Student: The target is the bacterial proteic killer suppression protein: MIKSFADKQTQELYSKGKSKKFPADVAPRAARKLEYVDLAVQLEDLKVPPGNRLHPLSGNRQGQHAISINDQWRICFRFEDGDAYEVEVCDYH

The starting minibinder is: QKEKIEKELRRELREIVRAARTADEEGREKLKKEFYRIKKIAEKYGLNYAFYFEERSLVKSDKLKRFFLRALIKYGDDDDDDDQ

Co-folded model of the target and the binder:
């Protein structure tokens, strides 16, 4: 279950299902993938579908994981005991 | 009106959650389809997933969470990662 968001833009996207802060082709997919994160019971649940490309992050984001939205965007989060924290929709730059 | 639709969708979601606890595999598959139908109606009317989570207090078990997760994965029509 999502327990916290890292920013207001991600929280707004999830609560409203849409956001002008993200590209129009990204927002619907991001919202759907946020539902995956919310319903995951264990981290391994997010390996499916395989296009999620679930992976750990390093450096400034060590201790976080990500799932892909597309080639330019991902969802970053910390996952602990069936809960997700600091959930953020962010670009790869 | 949007408020009437919201109330009806919440009632239908409660029925799905209740039925999913005891359904066999065939019954659960039908319930997954029904859940996705309700979700698409909610999206059409600007209702979001967080709105459903007033009823989500009933989705406490790992089995039910995974039930809804699998429904979203199977019937997602905008997910280009899921073509099987």
């Amino acid at each position: 279950m999502i327990k916290s968001f890292a920013d207001k833009q991600t929280q707004e996207l999830y609560s409203k299902g849409k956001s002008k802060k993200f590209p129009a082709d990204v927002a619907p997919r991001a919202a759907r993938k946020l539902e995956y994160v919310d319903l995951a019971v264990q981290l391994e649940d997010l390996k499916v579908p395989p296009g999620n490309r679930l992976h750990p992050l390093s450096g400034n984001r060590q201790g976080q994981h990500a799932i892909s939205i597309n080639d330019q965007w991902r969802i970053c989060f910390r996952f602990e005991d069936g809960d997700a924290y600091e959930v953020e929709v962010c670009d790869y730059h | 009106q949007k408020e009437k639709i919201e109330k009806e969708l919440r009632r239908e979601l409660r029925e799905i959650v209740r039925a999913a606890r005891t359904a066999d595999e065939e019954g659960r598959e039908k319930l997954k389809k029904e859940f996705y139908r309700i979700k698409k109606i909610a999206e059409k009317y600007g209702l979001n997933y967080a709105f459903y989570f007033e009823e989500r207090s009933l989705v406490k078990s790992d089995k039910l969470k995974r039930f809804f997760l699998r429904a979203l994965i199977k019937y997602g029509d905008d997910d280009d990662d899921d073509d099987q």

Tutor: All structures here are predicted, and each effect comes from comparing computed interfaces rather than from measurement.

Student: What do the binder substitutions N48→Y, Y52→M and D77→E do in the first round?

Tutor: They come out ahead in the prediction. Y48 keeps the asparagine's contacts with target K16 and G17 and adds S15. M52 settles against target Y14 and E35, where the tyrosine had no steady partner. D77 only grazed target R32, whereas the longer E77 forms a salt bridge with it, hydrogen-bonds to Y36 and touches P49. The pose also moves, so this round cannot divide the credit. All three are carried forward.

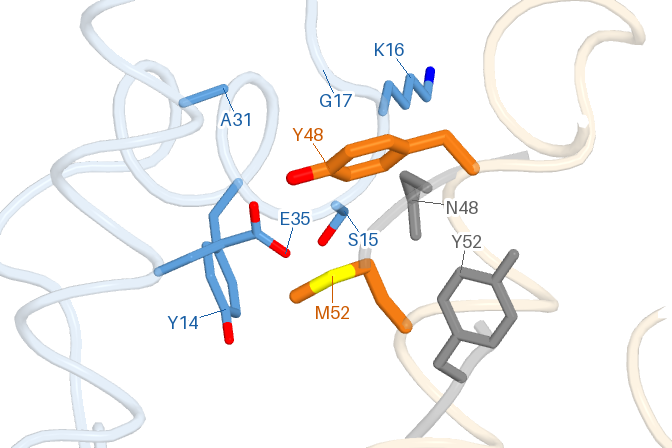
N48→Y and Y52→M near target Y14, S15, K16, G17 and E35, with old side chains gray, new ones orange and target residues blue. Here and below, any dashes link polar atoms that lie close in one sampled model; only those that persist from model to model count as bonds in the text.

Student: What about Y48→F, R56→Q and L69→A?

Tutor: The variant is a far poorer predicted binder, with no reliable placement on the target. It gives up the hydroxyl at 48, the charge that paired with target D38, and most of the leucine that lay against target Y36 and L39. Any of these could matter.

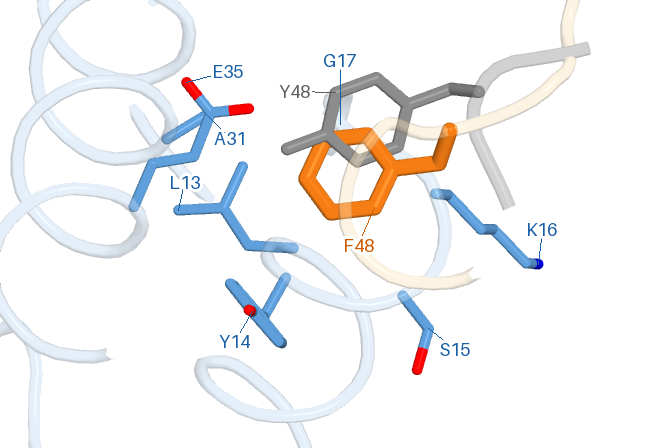
Y48→F beside target Y14, S15, K16 and G17.

Student: And R56→N with R66→L and I73→A?

Tutor: These are predicted to be very harmful, and again no trustworthy pose emerges. The arginines formed salt bridges with target D38 and D45, while the isoleucine covered target Y36, V48 and P49. Charge pairing and nonpolar contact go together, so their effects cannot be separated.

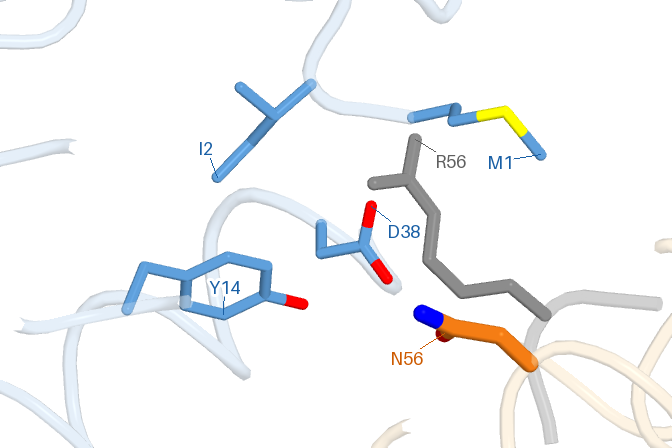
R56→N near target M1, I2, Y14 and D38.

Student: What happens with D81→E?

Tutor: It comes out behind in the prediction. Neither residue holds a steady target contact from this loop position. Elsewhere, binder E77 loses its bonds to target R32 and Y36, and binder Y48 leaves target S15, but the contacts don't explain why a slightly longer acid would cause that.

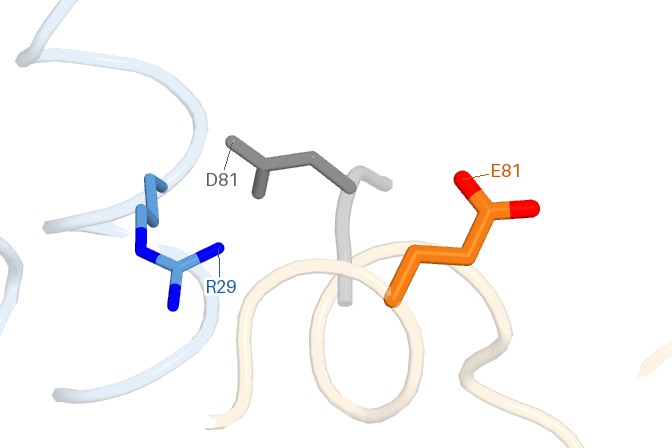
D81→E with target R29.

Student: Suppose Y48→N puts the original residue back.

Tutor: That gives a poorer predicted binder. The tyrosine lay along target S15, K16 and G17, whereas the asparagine only brushes S15, and the binder shifts. Since M52 and E77 are still present, this suggests that the ring's broad surface contributes to the first round's gain. Y48 stays.

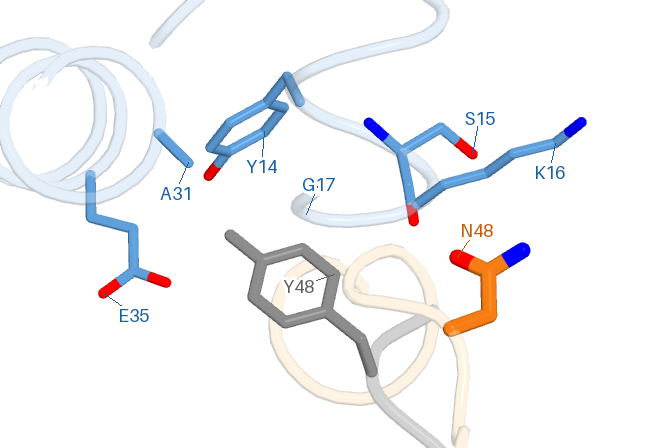
Y48→N beside target S15, K16 and G17.

Student: How do M52→K, R56→V and D81→Q fare?

Tutor: They are predicted to destabilize the complex greatly, leaving its arrangement uncertain. M52 had rested on target Y14 and E35, and D81 had no steady partner. Valine cannot reproduce R56's salt bridge to target D38. Every variant without a dependable pose so far has replaced R56, though always alongside other substitutions.

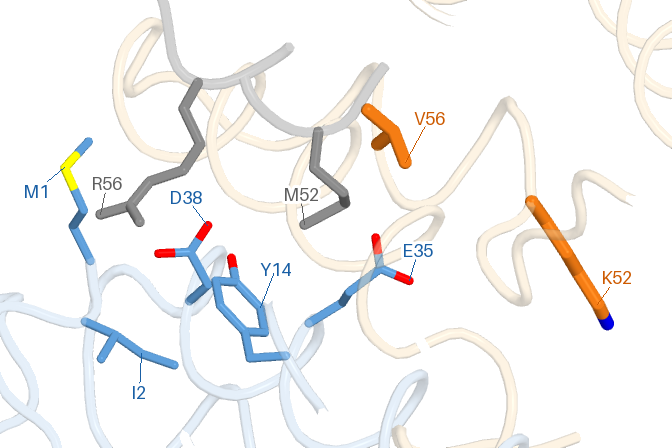
R56→V and M52→K, overlaid on the earlier pose, near target M1, Y14, E35 and D38.

Student: What does Y49→S do?

Tutor: It is predicted to be helpful. The tyrosine simply leaned on target S15, while the serine hydrogen-bonds to that residue's backbone. A short hydroxyl side chain seems to suit this close approach better than a bulky ring, even though binder R56 loses its hydrogen bond to the backbone of target I2. S49 joins the best design so far.

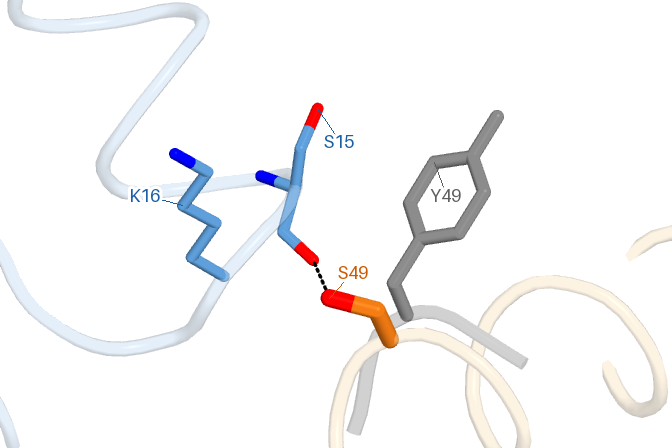
Y49→S beside target S15 and K16.

Student: And D81→E, now with S49 in place?

Tutor: This time it is predicted to be harmless, with no real gain. Position 81 again lacks a steady partner with either acid, and binder R56 regains its bond to target I2. The earlier setback therefore looks like no general rule about this position. D81 is retained.

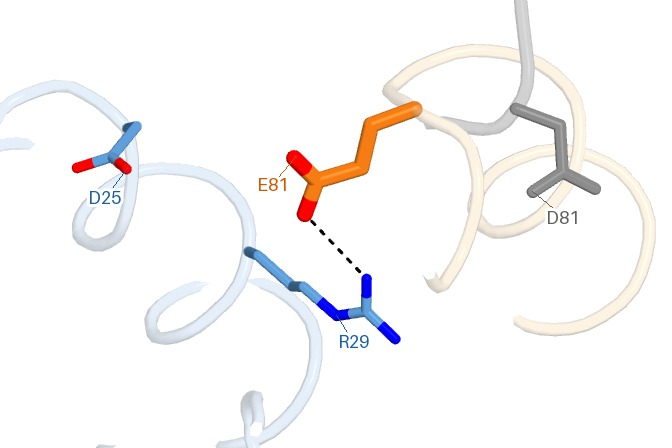
D81→E near target D25 and R29, with the old binder overlaid on the new pose.

Student: What about I73→W?

Tutor: It falls far behind in the prediction. Tryptophan still meets target V48 and P49 but loses the isoleucine's contact with Y36. Binder E77, a helical turn away, also parts from target R32, Y36 and P49. The large ring probably fits this nonpolar patch poorly and disturbs its neighbor.

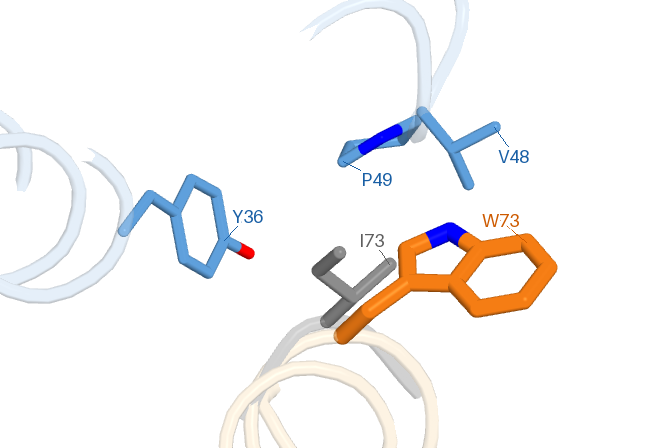
I73→W with target Y36, V48 and P49.

Student: What does R56→Y do by itself?

Tutor: It is predicted to be very harmful. The arginine touched target M1, hydrogen-bonded to Y14 and formed a salt bridge with D38. The tyrosine instead bonds to target E35 and lies against L39, in a shifted pose that takes binder M52 off its partners. This isolates position 56 and suggests that a long, positive side chain reaching target D38 anchors the interface. It also fits the earlier rounds that replaced R56.

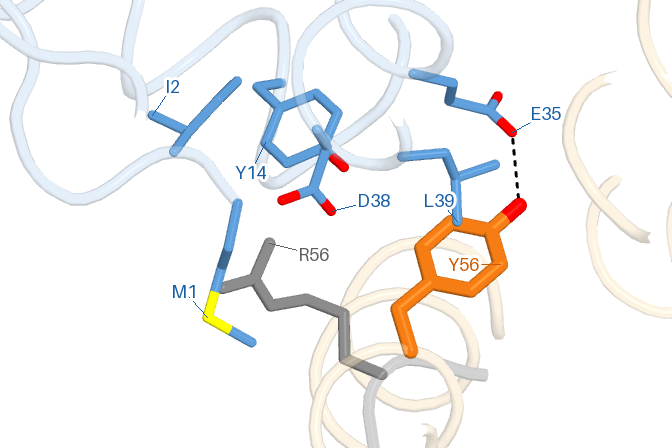
R56→Y among target M1, Y14, E35, D38 and L39.

Student: And D62→P?

Tutor: The prediction is essentially unchanged. Proline touches target V41 just as aspartate did, so that contact apparently needs no charge. Proline often disrupts helices, but this position seems to tolerate it. The best design so far keeps D62.

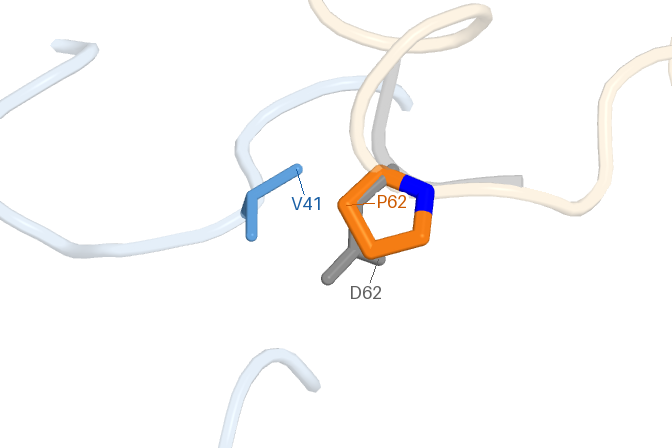
D62→P beside target V41.

Student: How does M52→H turn out?

Tutor: It is predicted to be harmless, but no improvement. Histidine keeps methionine's contacts with target Y14 and E35 and adds hydrogen bonds to both. Those bonds may only repay the cost of taking polar groups away from water. M52 remains.

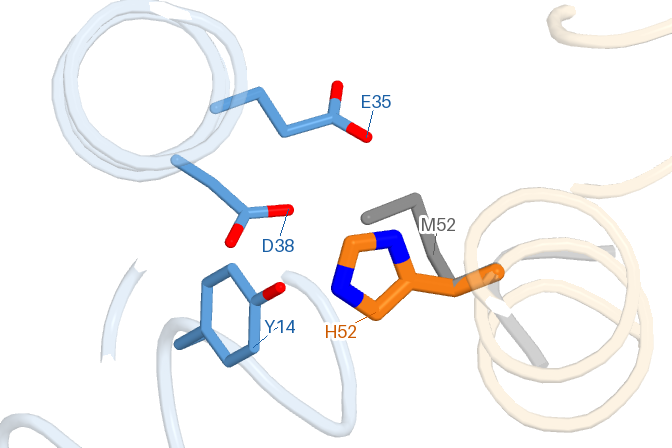
M52→H near target Y14, E35 and D38.

Student: What about L72→I, I73→V and D80→R?

Tutor: Together they come out behind in the prediction. I72 keeps target E35 and Y36 and adds R32, but the shorter V73 no longer reaches target V48. D80 formed salt bridges with target R29 and R32, whereas R80, positive like them, finds no steady partner. Binder D78 and D79 take over those pairings, while E77 loses its own. Either the smaller side chain or the reversed charge could be responsible.

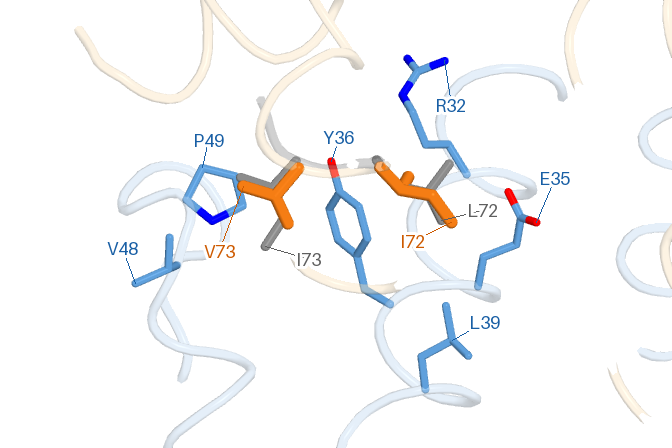
L72→I and I73→V near target R32, E35, Y36, V48 and P49.

Student: And Y48→H, L69→K and D80→N?

Tutor: That is a much poorer predicted binder, which cannot be placed with any certainty. The ring beside target S15, K16 and G17 shrinks, a charge replaces the leucine against target Y36 and L39, and the acid paired with target R29 and R32 turns neutral. Burying a lysine is plausibly costly, but it isn't tested alone.

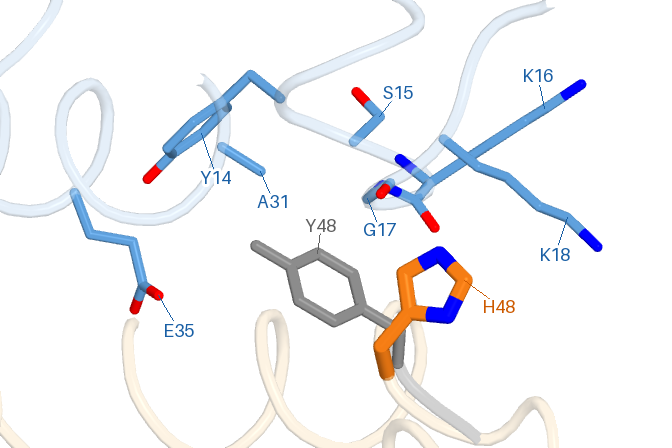
Y48→H, overlaid on the earlier pose, near target S15, K16, G17 and E35.

Student: What happens with E55→F?

Tutor: It is predicted to stabilize the complex. The glutamate sat near target E35, negative against negative, whereas phenylalanine rests on target L39. Trading repulsion for nonpolar contact probably explains the gain, and binder Y48 now hydrogen-bonds to target E35 as well. There are costs: binder E43 approaches that same acid, M52 leaves target Y14, and E77 loses its salt bridge to target R32, which evidently is not essential. F55 is carried forward.

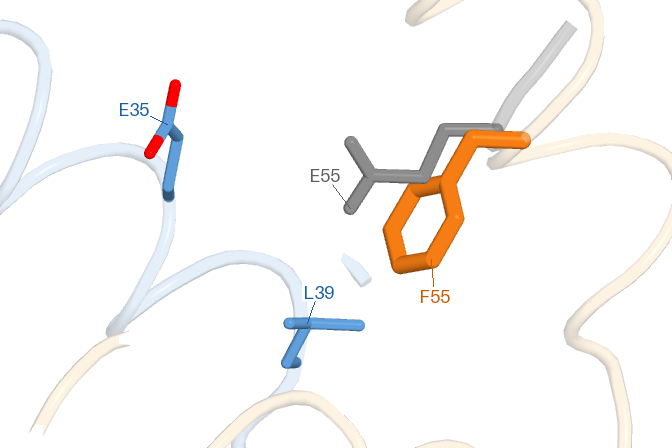
E55→F with target E35 and L39.

Student: What about Y48→N, S49→Y and D79→E?

Tutor: The combination lands far behind in the prediction. N48 still hydrogen-bonds to target E35 but gives up the ring's contact with S15, K16 and G17. Y49 touches target S15 without the serine's backbone bond, position 79 has no steady partner either way, and the pose changes. The result agrees with the single substitutions that favored Y48 and S49.

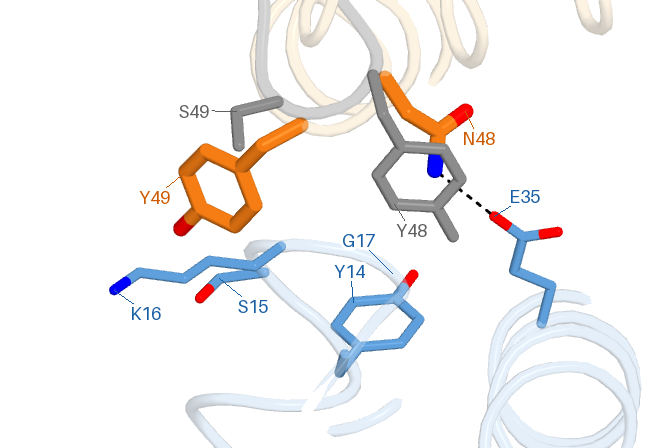
Y48→N and S49→Y near target S15, K16, G17 and E35.

Student: And K39→Y, K65→W and L69→K?

Tutor: They are predicted to destabilize the complex severely. Binder K39 had a salt bridge to target E35, while Y39 hardly reaches target R32. K65 lay across target M1, L39 and V41, but W65 only skims D38. K69 keeps target L39 and loses Y36. The binder moves, pulling F55 off target L39, and no single substitution can be blamed.

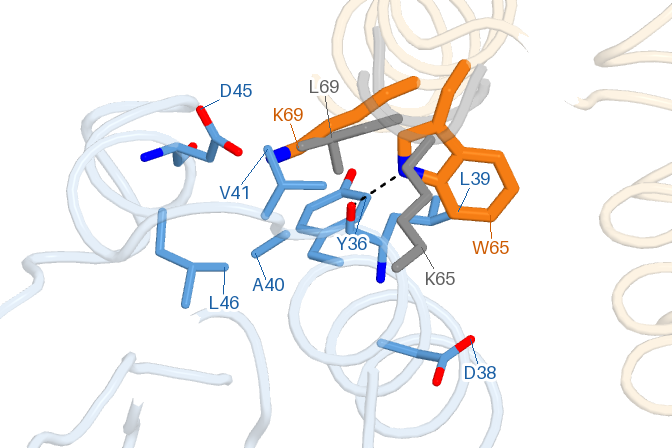
L69→K and K65→W near target Y36, D38, L39 and V41.

Student: What does I16→T do?

Tutor: It makes no appreciable difference to the prediction. This position in the binder's first helix has no steady target contact with either residue. Binder D80 picks up a salt bridge to target R29, with no evident benefit, and I16 stays.

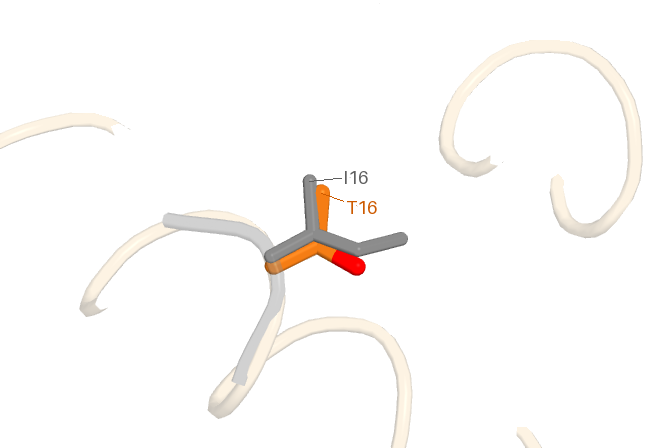
I16→T, with no target residue close enough to be drawn.

Student: Which design is best overall?

Tutor: The one carrying N48→Y, Y49→S, Y52→M, E55→F and D77→E. It is a far better predicted binder than the start, and its interface is modelled with confidence.

Its sequence is: QKEKIEKELRRELREIVRAARTADEEGREKLKKEFYRIKKIAEKYGLYSAFMFEFRSLVKSDKLKRFFLRALIKYGEDDDDDDQ

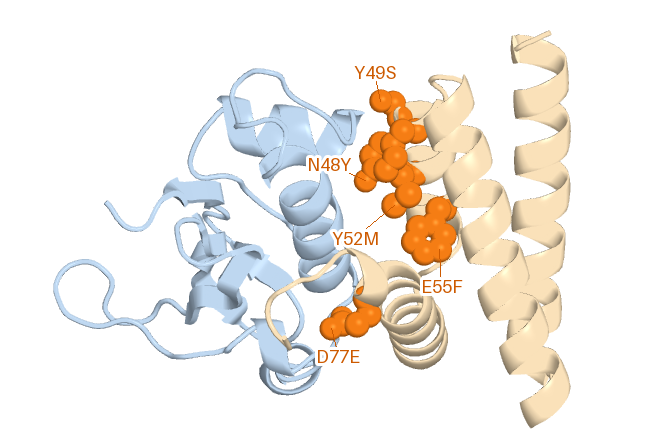
The whole final complex, with the target pale blue, the binder pale orange and side chains that differ from the start as orange spheres.

Student: So what does this target want from a binder?

Tutor: The predictions favor an interface carried mainly by the binder's third and fourth helices. Single substitutions give the clearest guidance: a tyrosine at 48 along target S15 to G17, a small hydrogen-bonding serine at 49 for the S15 backbone, a nonpolar ring at 55 against target L39, arginine at 56 for target D38, and a compact isoleucine at 73 on target Y36, V48 and P49.

With less certainty, since they change only in groups, the predictions favor leucine at binder position 69 against target Y36 and L39, the lysine at 65 across target L39 and V41, and positive residues at 39 and 66 for target E35 and D45. The binder's acidic tail complements target R29, though the pairing residue varies. Position 52 accepts methionine or histidine, and positions 16 and 62 tolerate the replacements tried.

They argue against replacing binder R56, putting a residue as bulky as tryptophan at 73, shrinking the ring at 48 to asparagine, or leaving an acid at 55 beside target E35.